Researcher: The target is a DUF4926 domain-containing protein from Methylobacterium: MSYDLVRQTHPGAPAVVGARVRHTPTGRLGRVAPAVPGLGALLRVRFEGEVLPCRVDPDSLVFETAALVTLPERRP

The starting antibody Fv, numbered sequentially along each chain, is: VH: QVQLVESGGGVVQPGGSLRLSCAASGFTFSDHLMHWVRQVPGKGLEWVAIIGKDGSFTYYADSVQGRFTISRDNSKKTLFLRMNSLRAEDTAVYYCAKAAIGRPYADYWGQGTLVTVSS VL: DIQMTQSPSTLSASVGDRVTITCRASQGVFKLLAWYQQKPGKAPKLLIYKASKLQSGVPSRFSGSGSGTEFTLTITSLQPEDFATYYCQQEAESFTFGQGTKVEIK

In silico complex, binder last:
């Protein structure tokens, strides 16, 4: 499965499988998981400390820029 | 000035086929995703299909999957909907709609073309 | 598919009234929701995108709010040209519309 729809409906979103990302509203870090059937215009992200990916608004995600991701895990 | 002009509607028997066209002008057609949306006269809106900017991907409503094909010709600035195995419930006004750049919502709609499926 | 339910289905109002229309999603759609206005015999017109952002050229008496599963379109002082049917559409999955809310003259 691919993120072709998200790339065109949200061209600034980090729609790259395996990319390191930050959820801007919460500051949580994660990696983009592979798309699944029926996902639509959303991204799946596996956040640090979580077992399963969850659906996320593409506008709420940015690429995480740099090695700052070695910080201790944050708890929700 | 953005214009979207649908054509190709008409009366067809159940099981028949039609191809709708939408002529676009006033914007860079190839920069925009395009939708088809339909409306039974006197009823609500129903999303039908979306196509990517270069035609590389398409998505359909469950009600039309396998029967309808959305396509585009960017050199002719034209959107198409080929409808096969038509049913009475496909009777509707069919709108061509332009998505905003880099967004899925439709910021401009054509006037629509009527498709009537009856024996 | 994500189902979108609007309420009320029909609303009677007078010029100058404050009108509120609600749209409820069967699953969360974040802020990926648009509102459209449609007058009889005409194509729909975009009013609000991203739940709360006003489309260019739309009067400021229109506003949208909400996120997740509950959304509201508000008209703060209803004008004669605002008697129409209003639709919400989620943009997260399958682009489904609500069934519409018809705003009529009381």
């Amino acid at each position: 499965m691919s993120y072709d729809l998200v790339r065109q409906t949200h061209p600034g979103a980090p729609a790259v499988v395996g990319a390191r990302v930050r959820h801007t509203p919460t500051g949580r870090l994660g990696r983009v998981a592979p798309a699944v059937p029926g996902l639509g215009a959303l991204l799946r992200v596996r956040f640090e400390g979580e077992v399963l990916p969850c659906r996320v608004d593409p506008d709420s995600l940015v690429f995480e820029t740099a090695a700052l991701v070695t910080l201790p895990e944050r708890r929700p | 000035q953005v214009q979207l002009v649908e054509s190709g509607g008409g009366v067809v028997q159940p099981g028949g086929s039609l191809r709708l066209s939408c002529a676009a002008s006033g914007f860079t057609f190839s920069d925009h995703l395009m939708h088809w949306v339909r409306q039974v006269p006197g009823k609500g809106l129903e999303w039908v299909a979306i196509i990517g900017k270069d035609g590389s991907f398409t998505y359909y409503a469950d009600s039309v999957q396998g029967r309808f094909t959305i396509s585009r010709d960017n050199s002719k600035k034209t959107l198409f909907l080929r409808m096969n195995s038509l049913r009475a419930e496909d009777t509707a006004v069919y709108y061509c709609a332009k998505a905003a750049i880099g967004r899925p919502y439709a910021d401009y709609w054509g006037q629509g073309t009527l498709v009537t499926v009856s024996s | 598919d994500i189902q979108m339910t609007q309420s009320p289905s029909t609303l009677s109002a007078s010029v100058g009234d404050r009108v509120t229309i609600t749209c409820r999603a069967s699953q969360g759609v974040f802020k990926l929701l648009a509102w459209y206005q449609q007058k009889p015999g005409k194509a729909p017109k975009l009013l609000i995108y991203k739940a709360s952002k006003l489309q260019s050229g739309v009067p400021s008496r229109f506003s949208g709010s909400g996120s997740g599963t509950e959304f509201t379109l508000t008209i703060t002082s209803l004008q004669p040209e605002d008697f129409a049917t209003y639709y919400c559409q989620q943009e997260a999955e399958s682009f489904t519309f609500g069934q519409g809310t018809k705003v009529e003259i009381k």

Modeller: All structures and binding changes here are computed predictions, not laboratory measurements.

Researcher: Would heavy Y59K with light A92G make the binder better?

Modeller: Probably not; it looks worse, so the starting design stays. Heavy Y59 rests against target L5, whereas lysine finds no lasting partner. Light G92 loses alanine's packing on target L42, and its backbone hydrogen bond moves from target A41 to G40. Both substitutions give up contact with a leucine, so either could be responsible.

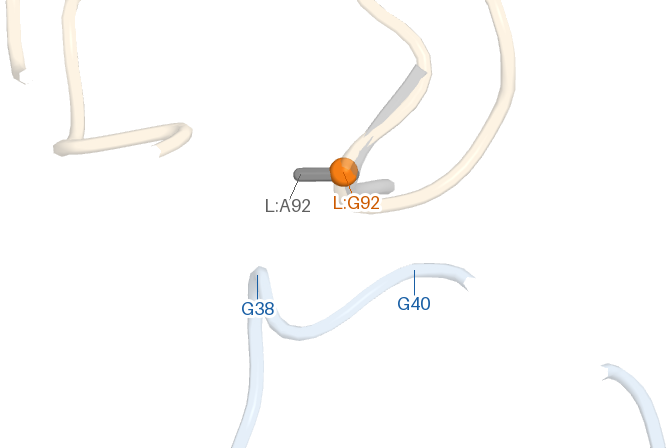
Light A92G near target G38 and G40, with the old binder overlaid on the new pose, the old side chain gray, the new residue orange and the target blue. Here and below, any dashes link polar atoms that lie close in one sampled model; only those that persist from model to model count as bonds in the text.

Researcher: Might the variant with light K31Y and light A92Q be expected to bind more poorly?

Modeller: Yes, far poorer binding is expected. Light K31 only grazes target D57, while light A92 sits against target A41 and L42. Glutamine may crowd that close approach, but the variant cannot be placed reliably, and the tyrosine could also be at fault.

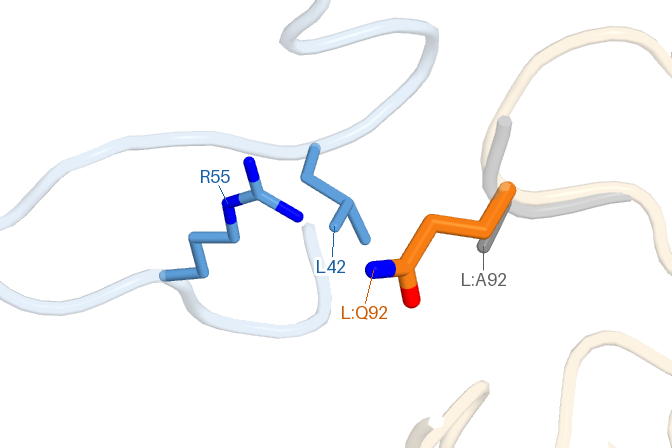
Light A92Q overlaid on the earlier pose, beside target L42 and R55.

Researcher: Quick sanity check on light K50R with light E91Y: gain, loss, or wash?

Modeller: A predicted gain, and this becomes the working design. Light K50 forms a salt bridge with target D59; arginine keeps it, packs against that residue and also reaches target D57. Its broad, positively charged tip plausibly suits the neighbouring aspartates. Light 91 only brushes target A41 either way, though removing a negative charge may contribute. The gain comes although heavy R103 loses its backbone hydrogen bond with target T9 and light F95 leaves target L5.

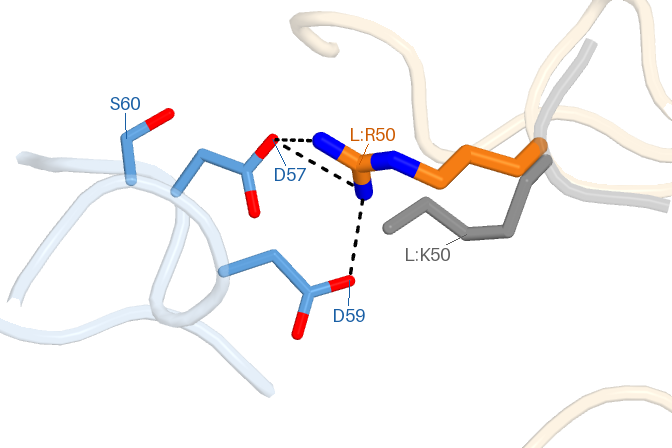
Light K50R beside target D57, D59 and S60.

Researcher: Would heavy R103Y with light R50E improve on that?

Modeller: Probably not; it looks far worse, with no dependable bound arrangement. In the working design, both arginines pair with target D59, and light R50 also pairs with target D57. Removing these positive charges and facing the acidic patch with glutamate likely turns attraction into repulsion.

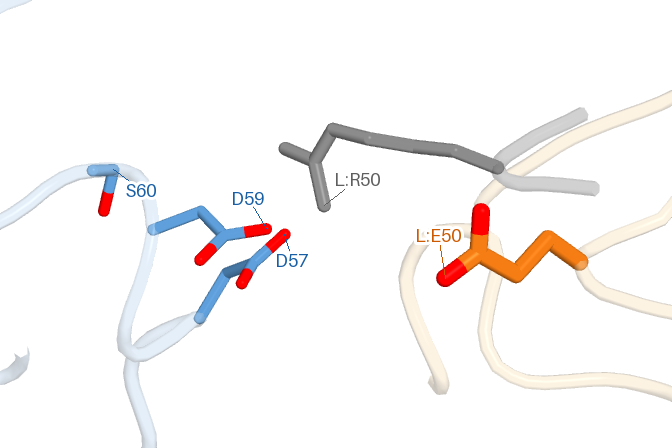
Light R50E with target D57, D59 and S60.

Researcher: Might heavy G102N be expected to weaken binding?

Modeller: No; it is predicted to bind better, and it joins the working design. Glycine only skims the target from Q8 to P11. Asparagine supplies a side chain that packs against target P11, and neighbouring heavy R103 gains a hydrogen bond to the backbone of target T9. The heavy CDR3 loop seems to fit more closely where the target's helix ends.

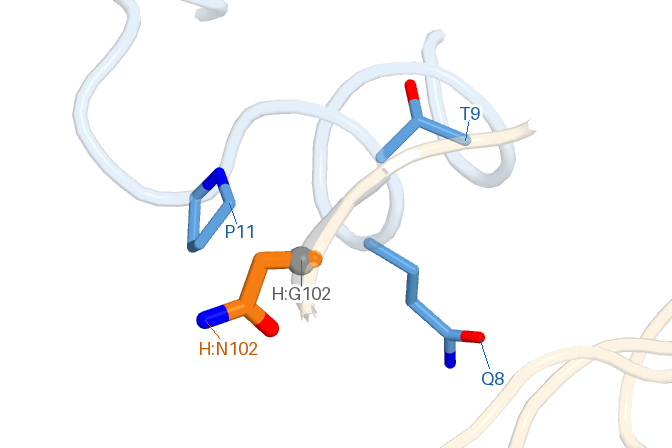
Heavy G102N beside target Q8, T9 and P11.

Researcher: Heavy R103T with light E93L: gain, loss, or wash?

Modeller: A large predicted loss. Threonine at heavy 103 gives up the salt bridge to target D59 and the hydrogen bond to target T9. Leucine at light 93 still touches target L39, but loses target L42 and the salt bridge to target R55. Heavy K53 also lets go of target Q8. Lost charge pairing is a likely cause, though each substitution's share is unknown.

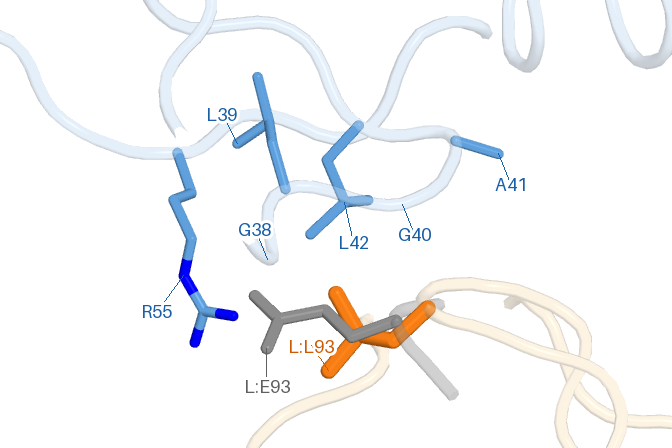
Light E93L near target L39, L42 and R55.

Researcher: Would heavy G52Y make the binder better?

Modeller: Probably not; it looks far worse. Heavy G52 makes only glancing contact with target Q8, and with tyrosine there, no convincing complex emerges. There may be no room for a ring beside the target's helix. A residue that contributes little contact can still matter by being small.

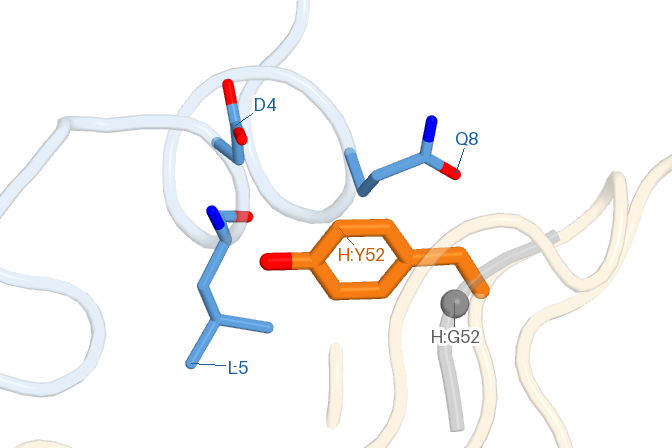
Heavy G52Y beside target D4, L5 and Q8.

Researcher: Might heavy K53T with heavy N102A bind more poorly?

Modeller: Yes, much poorer binding is expected. Yet heavy T53 keeps lysine's packing and backbone hydrogen bond with target Q8 and adds another hydrogen bond to it, while heavy A102 still lies against target P11. The contacts do not explain this result.

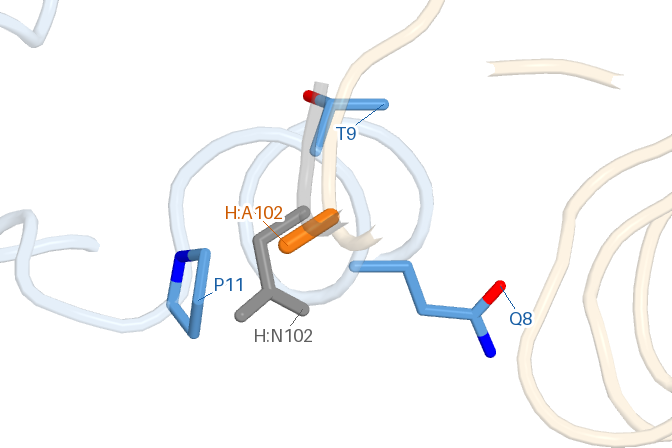
Heavy N102A with target Q8, T9 and P11.

Researcher: Quick check on heavy P104K: gain, loss, or wash?

Modeller: A loss, as modelled. Lysine preserves proline's packing on target T9 and adds a hydrogen bond to the backbone of target A41. However, heavy R103 loses its salt bridge to target D59, and heavy L33 comes away from target Q8. Proline's rigidity may hold the loop so that the adjacent arginine meets its partner.

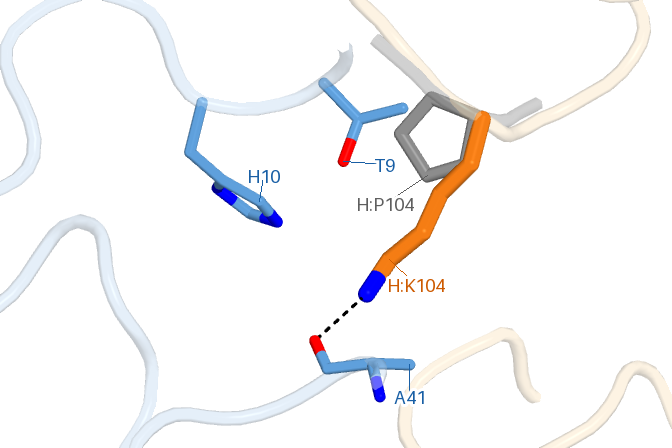
Heavy P104K among target T9, H10 and A41.

Researcher: Would light F30A be an improvement?

Modeller: Probably not; the prediction is far worse. The phenylalanine ring spreads across target L42, R55, V56 and D57, whereas alanine scarcely reaches D57. Light L32 picks up target A41 and L42, but heavy Y59 loses target L5 and light E93 loses target L42. A methyl group apparently cannot replace that broad aromatic surface.

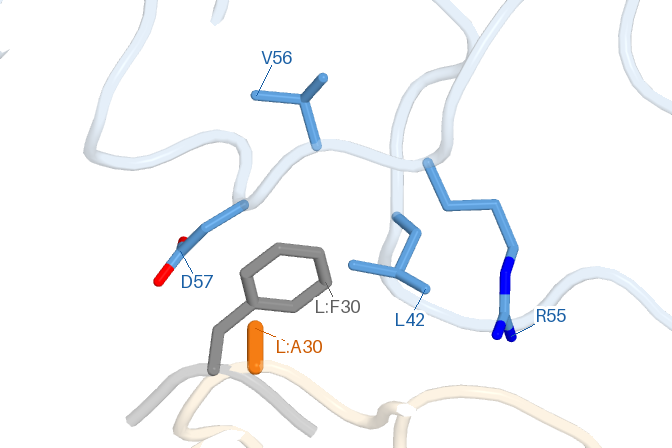
Light F30A facing target L42, R55, V56 and D57.

Researcher: Might heavy K53Q with light A92V be expected to bind more poorly?

Modeller: No; better binding is predicted, and both enter the working design. Light V92 keeps the backbone hydrogen bond with target A41 and the packing on target L42, perhaps filling that space better than alanine. Heavy Q53 largely releases target Q8. Elsewhere, heavy R103 and P104 settle against target H10, and light L32 against target P58, while hydrogen bonds from heavy R103 to target T9 and light G28 to target R55 disappear, as does light E93's contact with target L42. The new packing may outweigh those losses, but neither substitution can be credited alone.

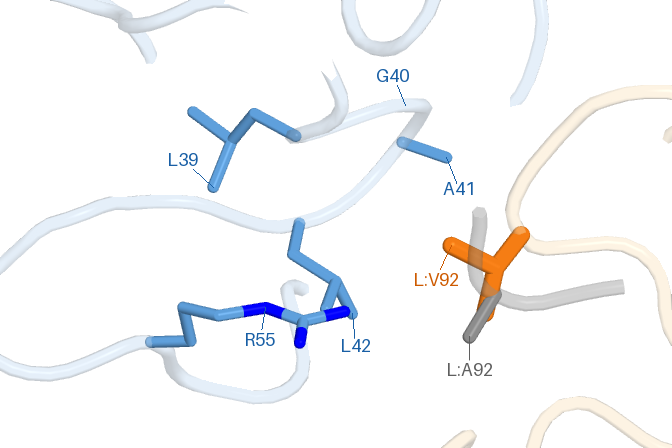
Light A92V beside target L39, G40, A41, L42 and R55.

Researcher: Heavy L33Y with heavy R103A: gain, loss, or wash?

Modeller: A large loss is predicted, and the binder's placement becomes uncertain. In the working design, heavy L33 nestles against target Q8 and T9, while heavy R103 touches target H10 and pairs with target D59. Alanine cannot supply that charge, and tyrosine may be too bulky against the helix.

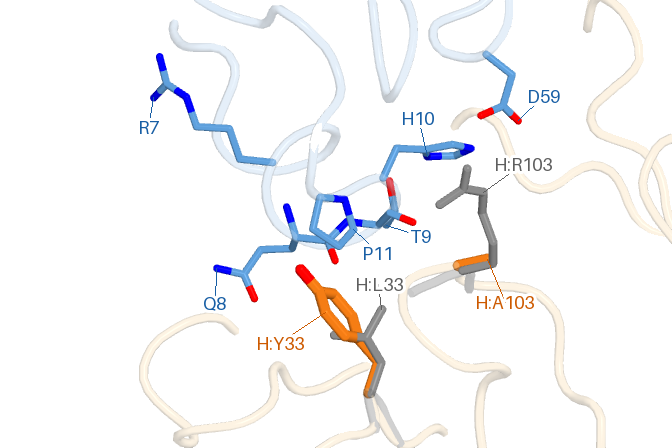
Heavy L33Y and heavy R103A overlaid on the earlier pose, near target Q8, T9, H10 and D59.

Researcher: Would heavy Y59M make the binder better?

Modeller: Probably not; it looks about unchanged, so tyrosine stays. Methionine leans on target L5 as tyrosine does. This suggests that the position needs a hydrophobic surface more than a ring or hydroxyl, which also fits charged lysine's failure to hold that contact.

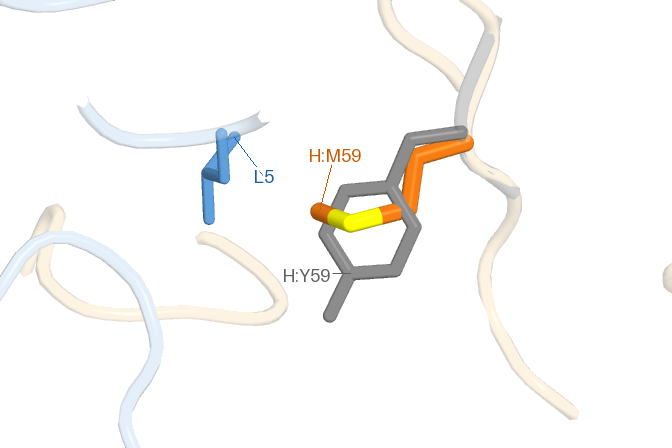
Heavy Y59M next to target L5.

Researcher: Might the variant with heavy P104G and light F30R bind more poorly?

Modeller: Yes, far poorer binding is expected, with no trustworthy pose. Glycine replaces the rigid proline that meets target T9 and H10, probably loosening the loop. Arginine replaces the ring covering target L42 and R55 through D57, and could be repelled by R55. Either substitution could hurt.

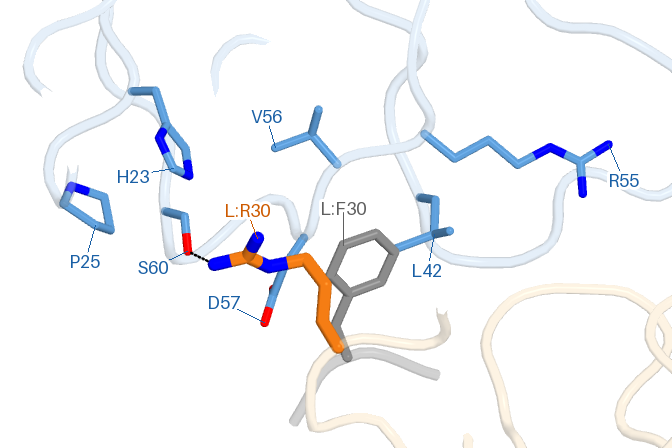
Light F30R near target L42, R55, V56 and D57.

Researcher: Quick sanity check on light L32R: gain, loss, or wash?

Modeller: A predicted loss, so leucine stays. Arginine trades packing on target P58 for salt bridges with target D57 and D59, packing on D57 and a hydrogen bond to target H10. Heavy R103 also gains a hydrogen bond to that histidine, while heavy P104 loses contact with it. The added contacts do not readily explain a loss. Possibly light R50 and heavy R103 already satisfy the aspartates, so burying another charge costs more than it returns.

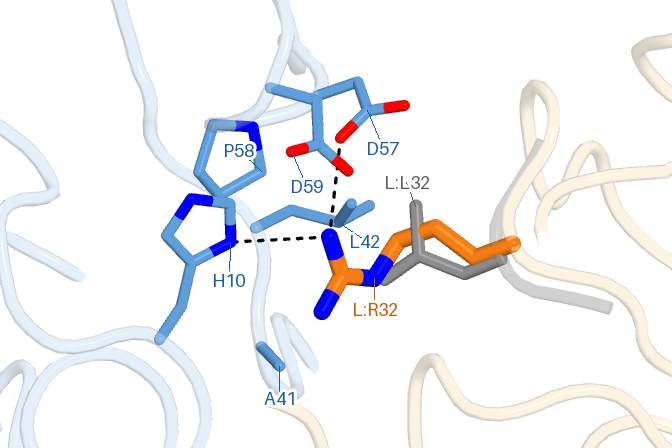
Light L32R among target H10, D57, P58 and D59.

Researcher: Which design comes out best overall?

Modeller: The one carrying heavy K53Q and G102N with light K50R, E91Y and A92V. It is predicted to bind far better than the start, with a confidently modelled interface: VH: QVQLVESGGGVVQPGGSLRLSCAASGFTFSDHLMHWVRQVPGKGLEWVAIIGQDGSFTYYADSVQGRFTISRDNSKKTLFLRMNSLRAEDTAVYYCAKAAINRPYADYWGQGTLVTVSS VL: DIQMTQSPSTLSASVGDRVTITCRASQGVFKLLAWYQQKPGKAPKLLIYRASKLQSGVPSRFSGSGSGTEFTLTITSLQPEDFATYYCQQYVESFTFGQGTKVEIK

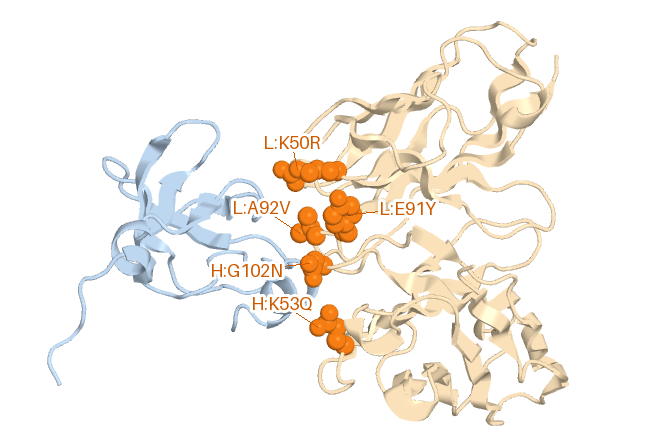
The whole final complex, with the target pale blue, the binder pale orange and side chains that differ from the start as orange spheres.

Researcher: What does this target want from a binder?

Modeller: The predictions favor arginine at light 50 and heavy 103, facing the acidic patch of target D57 and D59. Beside it, they favor nonpolar packing: a phenylalanine ring at light 30 across target L42 and R55 through D57, leucine at light 32 on target P58, and a compact residue such as valine at light 92, touching target L42 while its backbone pairs with target A41.

Along the target's helix, they favor hydrophobic side chains: heavy L33 on target Q8 and T9, and tyrosine or methionine at heavy 59 on target L5. Heavy F57 also covers this helix, though no variant tests it. Where the helix ends, heavy N102 and rigid heavy P104 suit target T9 through P11.

They disfavor a bulky ring at heavy 52, trimming light F30, replacing heavy P104 and adding arginine at light 32. Every variant that removes heavy R103 also fares far worse, though always alongside another substitution. Extra hydrogen bonds or salt bridges do not guarantee a predicted gain, especially when they displace existing packing.